The starting design was a 94-residue helical minibinder set against the phosphocarrier protein HPr from Collinsella.

Target sequence: MLEFSHVLLGPEGLHARPVTCICSEAHLWKSSITVTLGGLSVNATDLMGLMGLMAKCGDELIVTVNGPDEEACCEAMRSVFDF

Starting design: SLHLSKARTIKLLKEMAENGERTFGNILEMSKKEGLSEKEAKKKIKSFLKKAIDTMKELVKLAEANFGKLVKRVKKSLKKIEKKVMKKAKKALN

Folding the sequences together gives this model.
């Protein structure tokens, strides 16, 4: 199990483009990928769930990766969180 | 660079409709838990629909393909769900 955090720095927060990028990347991997904001956790393959976090600029997201390909998956997911 | 296949895009669009009732419902439940007024909860639900529509546009853009009929069907489904949840918000928060 691997984990990293990301603070949203962009003024639009977790808007349509980053949500789509996260979800699209998450579908490529066998690992389970969870995005957590506060006490609310969603699977990164759940596009509606990601949008439903309603994450804003300044919010800290915790990304948890667990599975057979978790090392490569975690590296790829870190690259996607550049917003 | 991000690119979506047609098959993946169709799957994601269909999943948006399939997960719509649960996700809109969760937004209402969060609004109740946060102590939001009916007015505040309805504003959040409306904002979420706009976000979902914008995300469908991004999916189509990244797929570089035509999904007009499917997008219209999913949009109509999400608008219907939004109306249902708006009625629930009126009932639950008053």
């Amino acid at each position: 199990m691997l984990e990293f955090s990301h603070v949203l720095l962009g003024p639009e927060g977790l808007h349509a483009r980053p949500v789509t990028c996260i979800c699209s990347e998450a579908h490529l991997w066998k690992s389970s990928i969870t995005v957590t904001l506060g006490g609310l956790s969603v699977n990164a393959t759940d596009l509606m769930g990601l949008m439903g976090l309603m994450a804003k600029c300044g919010d800290e997201l915790i990304v948890t990766v667990n599975g057979p390909d978790e090392e490569a998956c975690c590296e790829a997911m870190r690259s996607v969180f550049d917003f | 660079s991000l690119h979506l296949s047609k098959a993946r895009t169709i799957k994601l669009l269909k999943e948006m409709a399939e997960n719509g009732e649960r996700t809109f419902g969760n937004i209402l439940e969060m609004s109740k838990k946060e102590g939001l007024s009916e007015k505040e909860a309805k504003k959040k639900i409306k904002s979420f629909l706009k976000k979902a529509i914008d995300t469908m546009k991004e999916l189509v853009k990244l797929a570089e393909a035509n999904f007009g009929k499917l997008v219209k069907r999913v949009k109509k489904s999400l608008k219907k769900i939004e109306k249902k949840v708006m009625k629930k918000a009126k009932k639950a928060l008053n």

The structures here are models, so every effect on binding drawn from them is a prediction rather than a measurement.

The binder's first two helices lay across a largely helical face of the target. From helix 1, M16, N19 and T23 gathered around target M48, with M16 also reaching target L47. From helix 2, F48, A52, T55 and L59 covered target L47, M48, M51 and G52 between them, while K44 and K51 rested against target M54. Binder E58, L59 and L62 met target T20, and E58 formed a salt bridge with target R17. Near the binder's N-terminus, L2, L4 and R8 touched target C21, S24 and H27, respectively.

Each step was compared with the parent sequence, meaning the best design up to that point.

## Step 1: L59->F

Introducing L59->F was predicted to make binding weaker. The phenylalanine on helix 2 reached target T20 and L47, just as the leucine had. However, binder E58 stopped packing against target R17 and T20, and binder A52 lost target M51. Small gains near the N-terminus did not compensate. The rigid ring may have been too bulky to let its neighbors settle.

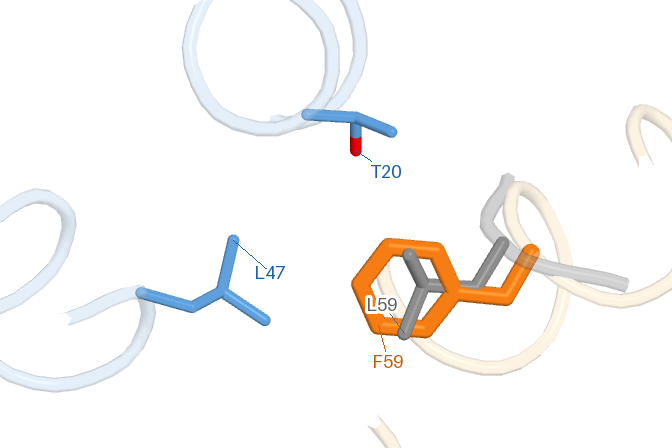
Binder L59->F beside target T20 and L47, with the old side chain in gray, the new one in orange and target residues in blue. Dashes in these pictures mark polar contacts in a single prediction; only those that persist from model to model count as bonds in the text.

## Step 2: L4->G

In the models, L4->G seemed to leave affinity lower. The leucine, in the binder's N-terminal loop, had leaned against target S24, whereas glycine made no lasting contact. Binder H3 picked up target L28, but losing the side chain and loosening the backbone probably cost more.

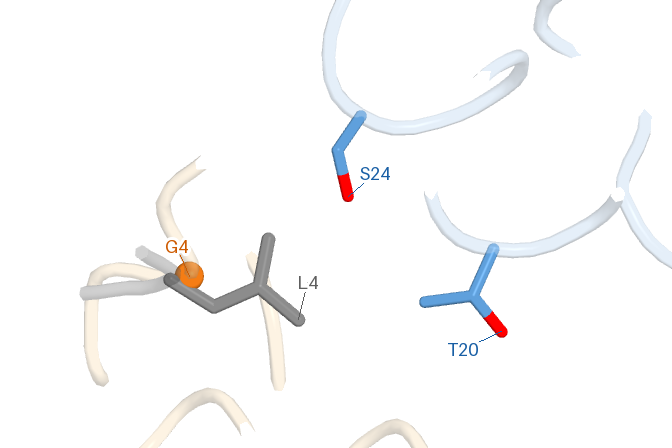
Binder L4->G with target T20 and S24.

## Step 3: H3->K

Relative to the parent sequence, H3->K was likely neutral for binding. This loop histidine had only grazed target S24, and the lysine found no steady partner, so there was apparently little to lose. The parent sequence was retained.

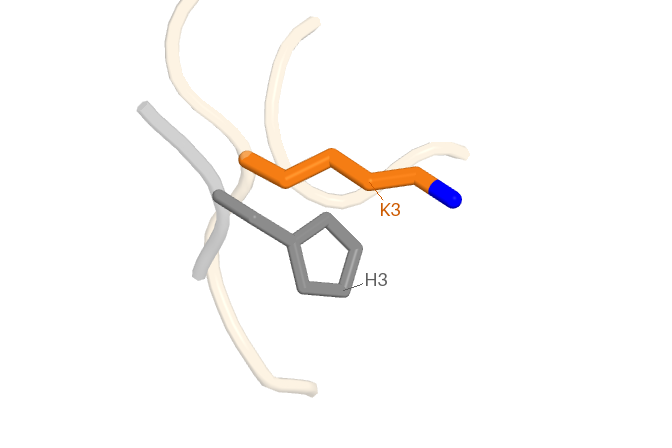
Binder H3->K, with no target residue near enough to draw.

## Step 4: N19->Q + L59->F

Adding N19->Q + L59->F was expected to make binding much weaker. On helix 1, the longer glutamine kept target M48, touched D46 and hydrogen-bonded to the target backbone at T45 and L47. Binder F59 now held T20 but not L47, and binder A52 shifted from target M51 to M48.

Since L59->F alone had been less damaging, the glutamine appeared to add to the harm, perhaps by pushing the helices out of position. New hydrogen bonds need not pay for disturbed nonpolar packing.

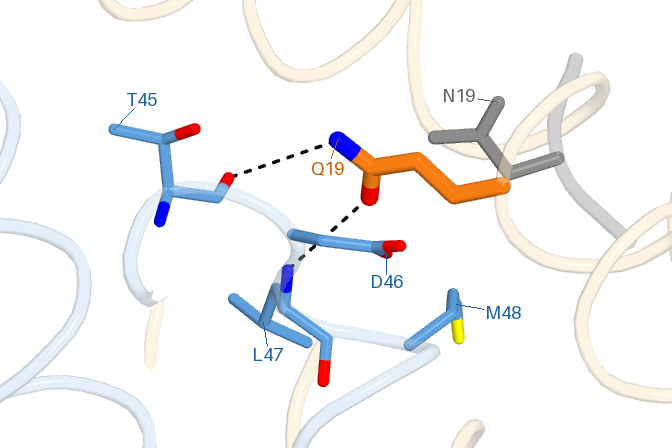
Binder N19->Q with target T45, D46, L47 and M48.

## Step 5: M30->R + K32->I

Modeled affinity came out higher with M30->R + K32->I, and the pair became part of the parent sequence. Binder M30, on helix 1, had only brushed target L40 and G52. Arginine laid its long side chain against L40 and hydrogen-bonded to the backbone of G52. Binder position 32 had no steady target contact before or after. The arginine offered the visible explanation, but an indirect contribution from the isoleucine could not be excluded.

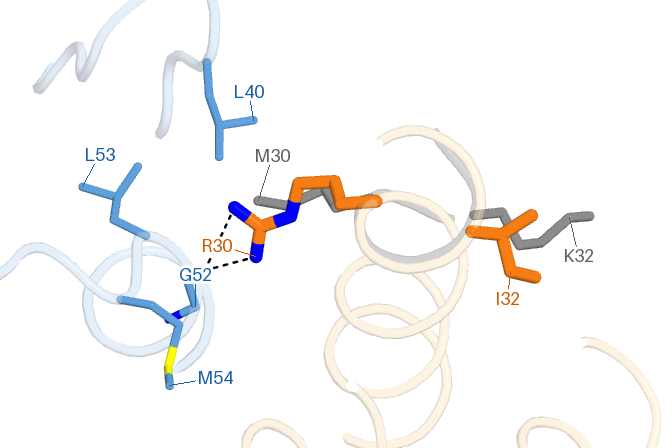
Binder M30->R + K32->I with target L40, G52, L53 and M54.

## Step 6: T55->Y

T55->Y was likely very detrimental to binding. The small threonine on helix 2 had nestled against target L47 and M51. Tyrosine kept M51 but left L47, stretching to target H15, A16 and V19 and hydrogen-bonding to the backbone of L14. As in step 1, binder A52 and E58 lost packing contacts. Despite its wider reach, the ring probably acted as a wedge.

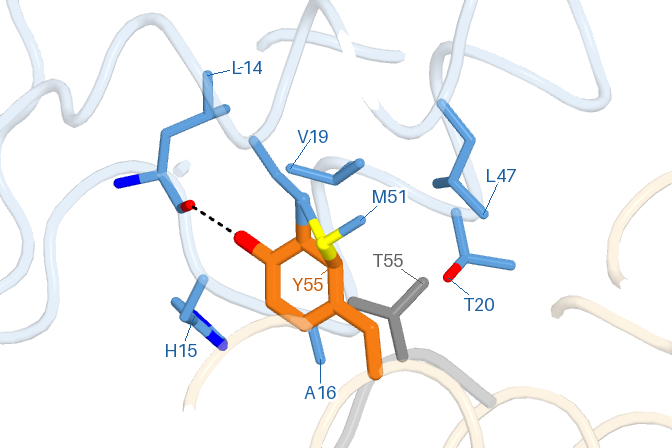
Binder T55->Y among target L14, H15, A16, V19, T20, L47 and M51.

## Step 7: R8->I + T23->I

Putting R8->I + T23->I into helix 1 was predicted to weaken binding. Binder I8 gave up the arginine's contact with target H27 and only skimmed L28. Binder I23 stayed against target M48, and binder L12 gained target C23 and L47. These contacts did not clearly explain the decline or show which mutation caused it.

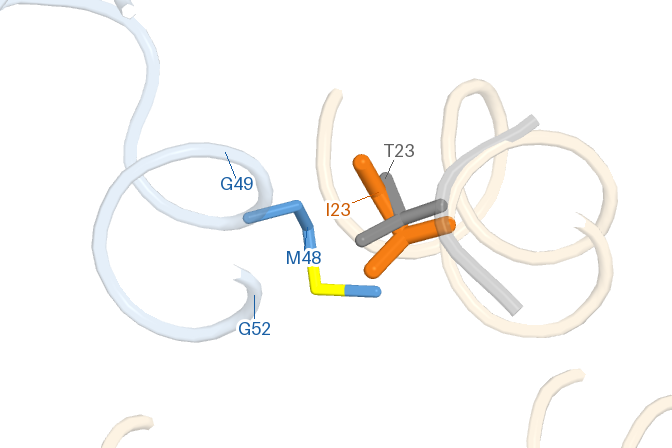
Binder T23->I with target M48, G49 and G52.

## Step 8: F48->L

F48->L appeared to raise predicted affinity and was carried forward. On helix 2, the phenylalanine had spanned target M48, M51, G52 and M54, while leucine kept just M48 and M51. The gains came on the binder's helix 1, where F24 reached target M48, I27 reached target G52, and N19 hydrogen-bonded to target D46. A smaller side chain that was still nonpolar plausibly let that helix close in.

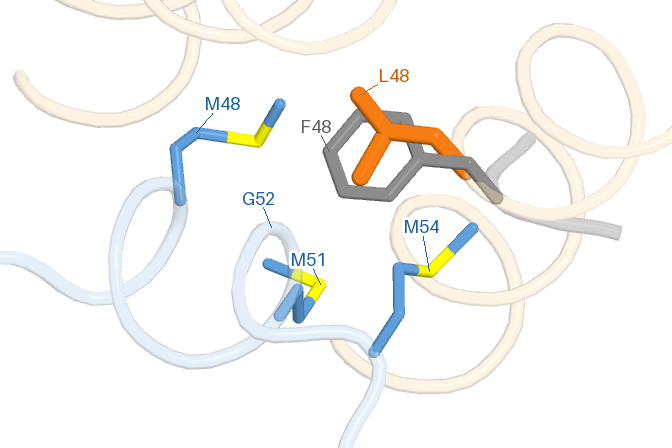
Binder F48->L with target M48, M51, G52 and M54.

## Step 9: L2->I + R30->K

Against the parent sequence, L2->I + R30->K was likely neutral for binding and was not kept. Isoleucine preserved the binder loop's contact with target C21. Lysine lost the arginine's contact with target L40 and made no steady replacement. Unless the two mutations offset each other, that contact mattered less than step 5 had suggested.

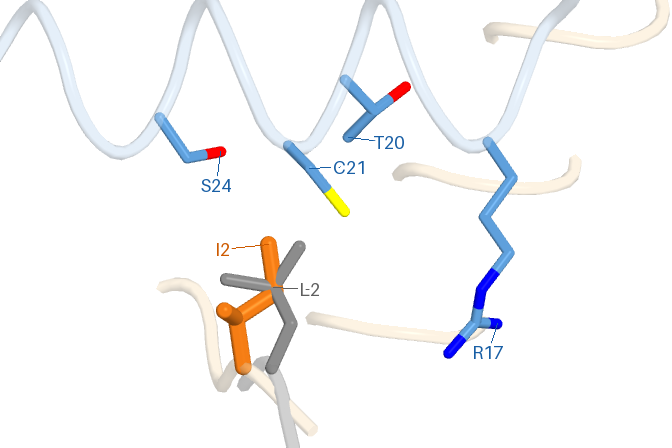
Binder L2->I with target R17, T20, C21 and S24.

## Step 10: L4->E + L78->E

Adding L4->E + L78->E was expected to weaken binding greatly. Binder L4 had lightly touched target T20 and S24, and L78, on helix 3, had just reached target M48. The mutant could not be placed reliably on the target, so its contacts were unknown. Replacing leucines with charged residues may have disrupted the binder's own packing or put charge beside a nonpolar surface, and neither mutation could be singled out.

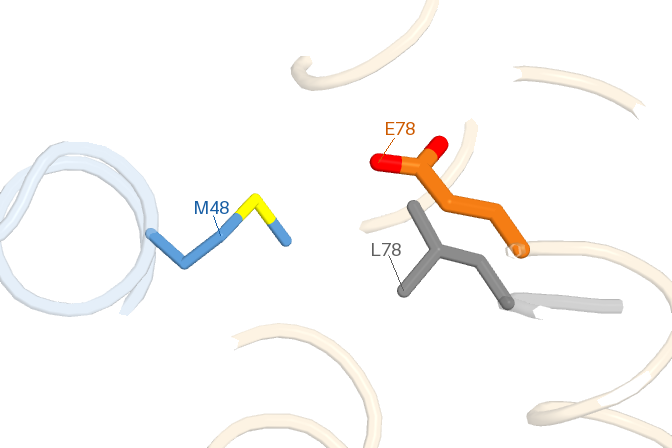
Binder L78->E with target M48.

## Step 11: E58->V

E58->V seemed to leave modeled affinity where it was, so the glutamate stayed. Valine on helix 2 maintained contact with target A16 and T20 but lost R17, salt bridge included, and binder L62 slipped off T20. The salt bridge therefore looked dispensable, as exposed ion pairs often are when water competes for both charges.

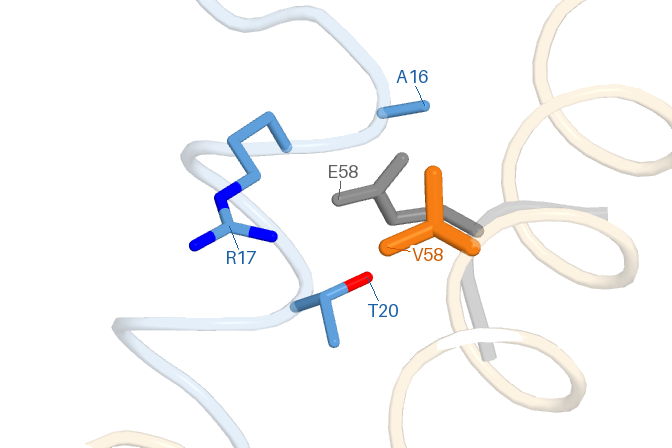
Binder E58->V with target A16, R17 and T20.

## Step 12: K44->R + L48->V

K44->R + L48->V was likely neutral for binding and was not adopted. On helix 2, arginine made firmer contact with target M54 than lysine had, while valine kept target M51 and traded target M48 for M54. Binder I27, K51 and L62 lost their contacts with target G52, M54 and T20, respectively. Gains and losses may have balanced, with position 48 still nonpolar.

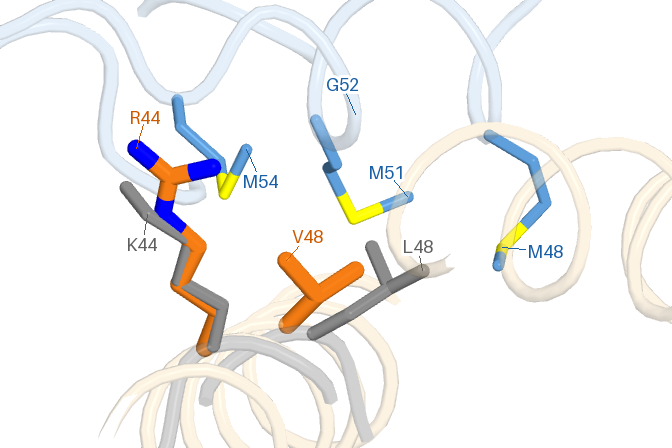
Binder K44->R + L48->V with target M48, M51, G52 and M54.

## Step 13: R8->S

Introducing R8->S was predicted to make binding no different, and the parent sequence stood. The short serine lost the arginine's contact with target H27, which suggested that this contact had been worth little. In hindsight, the decline in step 7 more plausibly came from an added isoleucine than from the missing arginine.

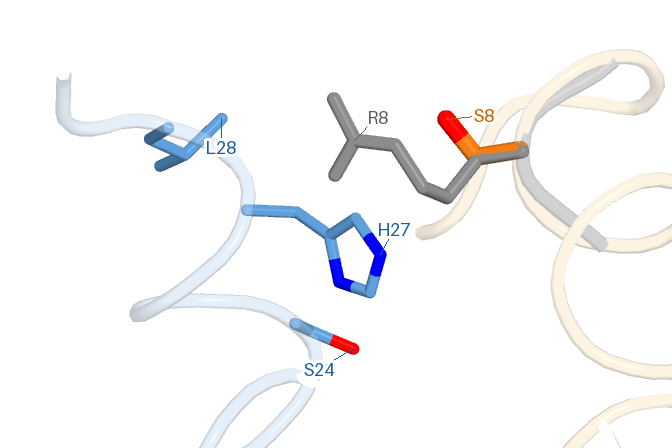
Binder R8->S with target S24, H27 and L28.

## Step 14: L48->N + M56->I

Computed affinity appeared lower with L48->N + M56->I. Asparagine abandoned target M48 and M51 and touched only M54, where binder K44 gained contact and binder K51 lost it. Binder position 56 had no steady target contact in either form. A polar amide is a poor partner for methionines, making asparagine the likelier cause, though the isoleucine could have altered helix 2 internally.

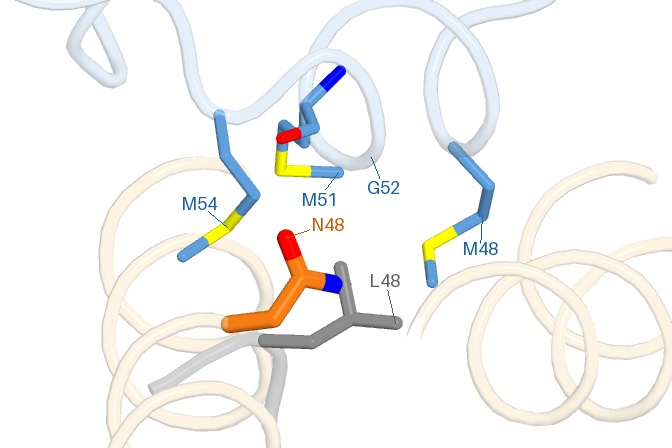
Binder L48->N with target M48, M51, G52 and M54.

## Step 15: R8->F + K51->L

R8->F + K51->L was likely beneficial for binding, and both mutations entered the parent sequence. Binder F8 covered target S24 as well as H27. Binder L51, on helix 2, kept target M51 and exchanged M54 for H15 and A16. Elsewhere, binder L2 reached target S24, L12 reached target L47, and K11 hydrogen-bonded to target H27. Both mutations replaced flexible, charged side chains with nonpolar ones that could plausibly bury more surface, but their contributions were not separated.

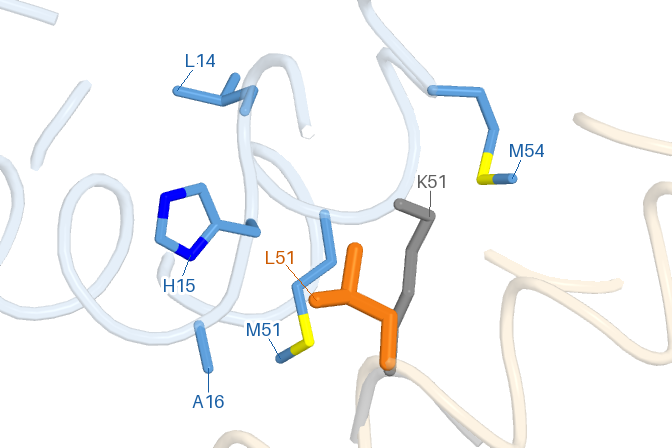
Binder K51->L with target L14, H15, A16, M51 and M54.

## Step 16: K61->E + L70->E

Adding K61->E + L70->E was expected to leave binding unchanged, and the pair was not kept. Neither binder position, on helices 2 and 3 respectively, had steady contact with the target before or after. The added negative charge was probably tolerated because it lay off the contact surface.

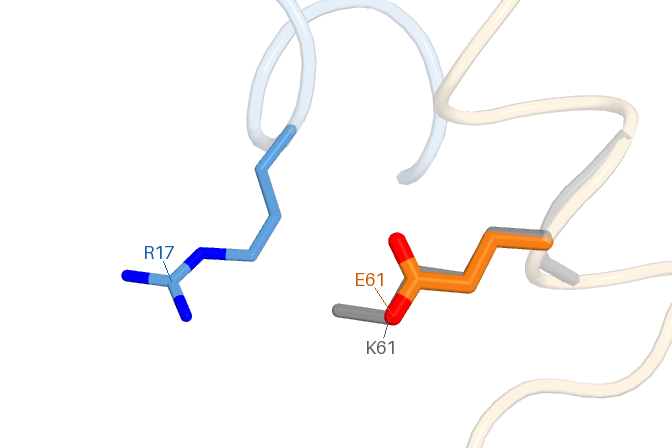
Binder K61->E with target R17.

## The final design

The best design was the one from step 15, carrying R8->F + M30->R + K32->I + F48->L + K51->L. It was predicted to bind far better than the start, with a confidently modeled interface.

Final design: SLHLSKAFTIKLLKEMAENGERTFGNILERSIKEGLSEKEAKKKIKSLLKLAIDTMKELVKLAEANFGKLVKRVKKSLKKIEKKVMKKAKKALN

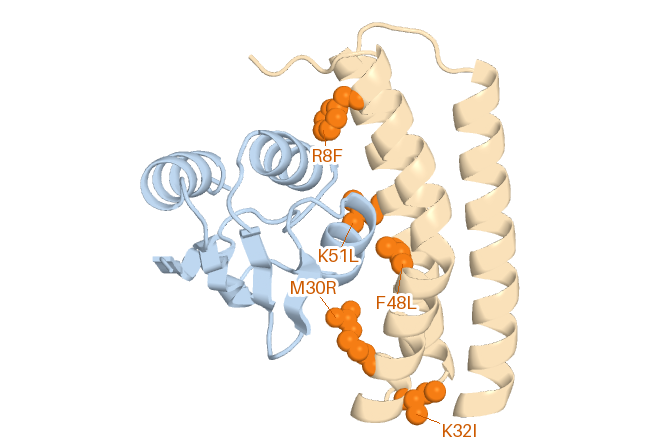
The final complex, with the target in pale blue, the binder in pale orange and side chains that differ from the start as orange spheres.

## What the predictions favor

The predictions favor close, uncrowded coverage of target L47, M48 and M51. In the final model, binder L12, M16, N19, T23, F24, L48, L51, A52, T55 and L59 supplied it. Binder position 48 did best with a modest aliphatic side chain such as leucine, position 55 preferred small threonine to tyrosine, and position 59 preferred leucine to phenylalanine.

Around that center, the models favor binder F8 against target S24 and H27 together with binder L51 against target H15 and A16, and they support keeping binder L4. Binder R30 near target L40 and G52 was favored in combination with I32, although lysine was tolerated alongside L2->I. Binder N19 and R22 gave target D46 polar partners, while the salt bridge from binder E58 to target R17 appeared optional.

The predictions argue against aromatic rings at binder 55 or 59 and against glycine at 4. With less certainty, because these came in pairs, they also discourage glutamine at 19, a polar residue at 48, isoleucines at 8 and 23, and glutamates at 4 and 78.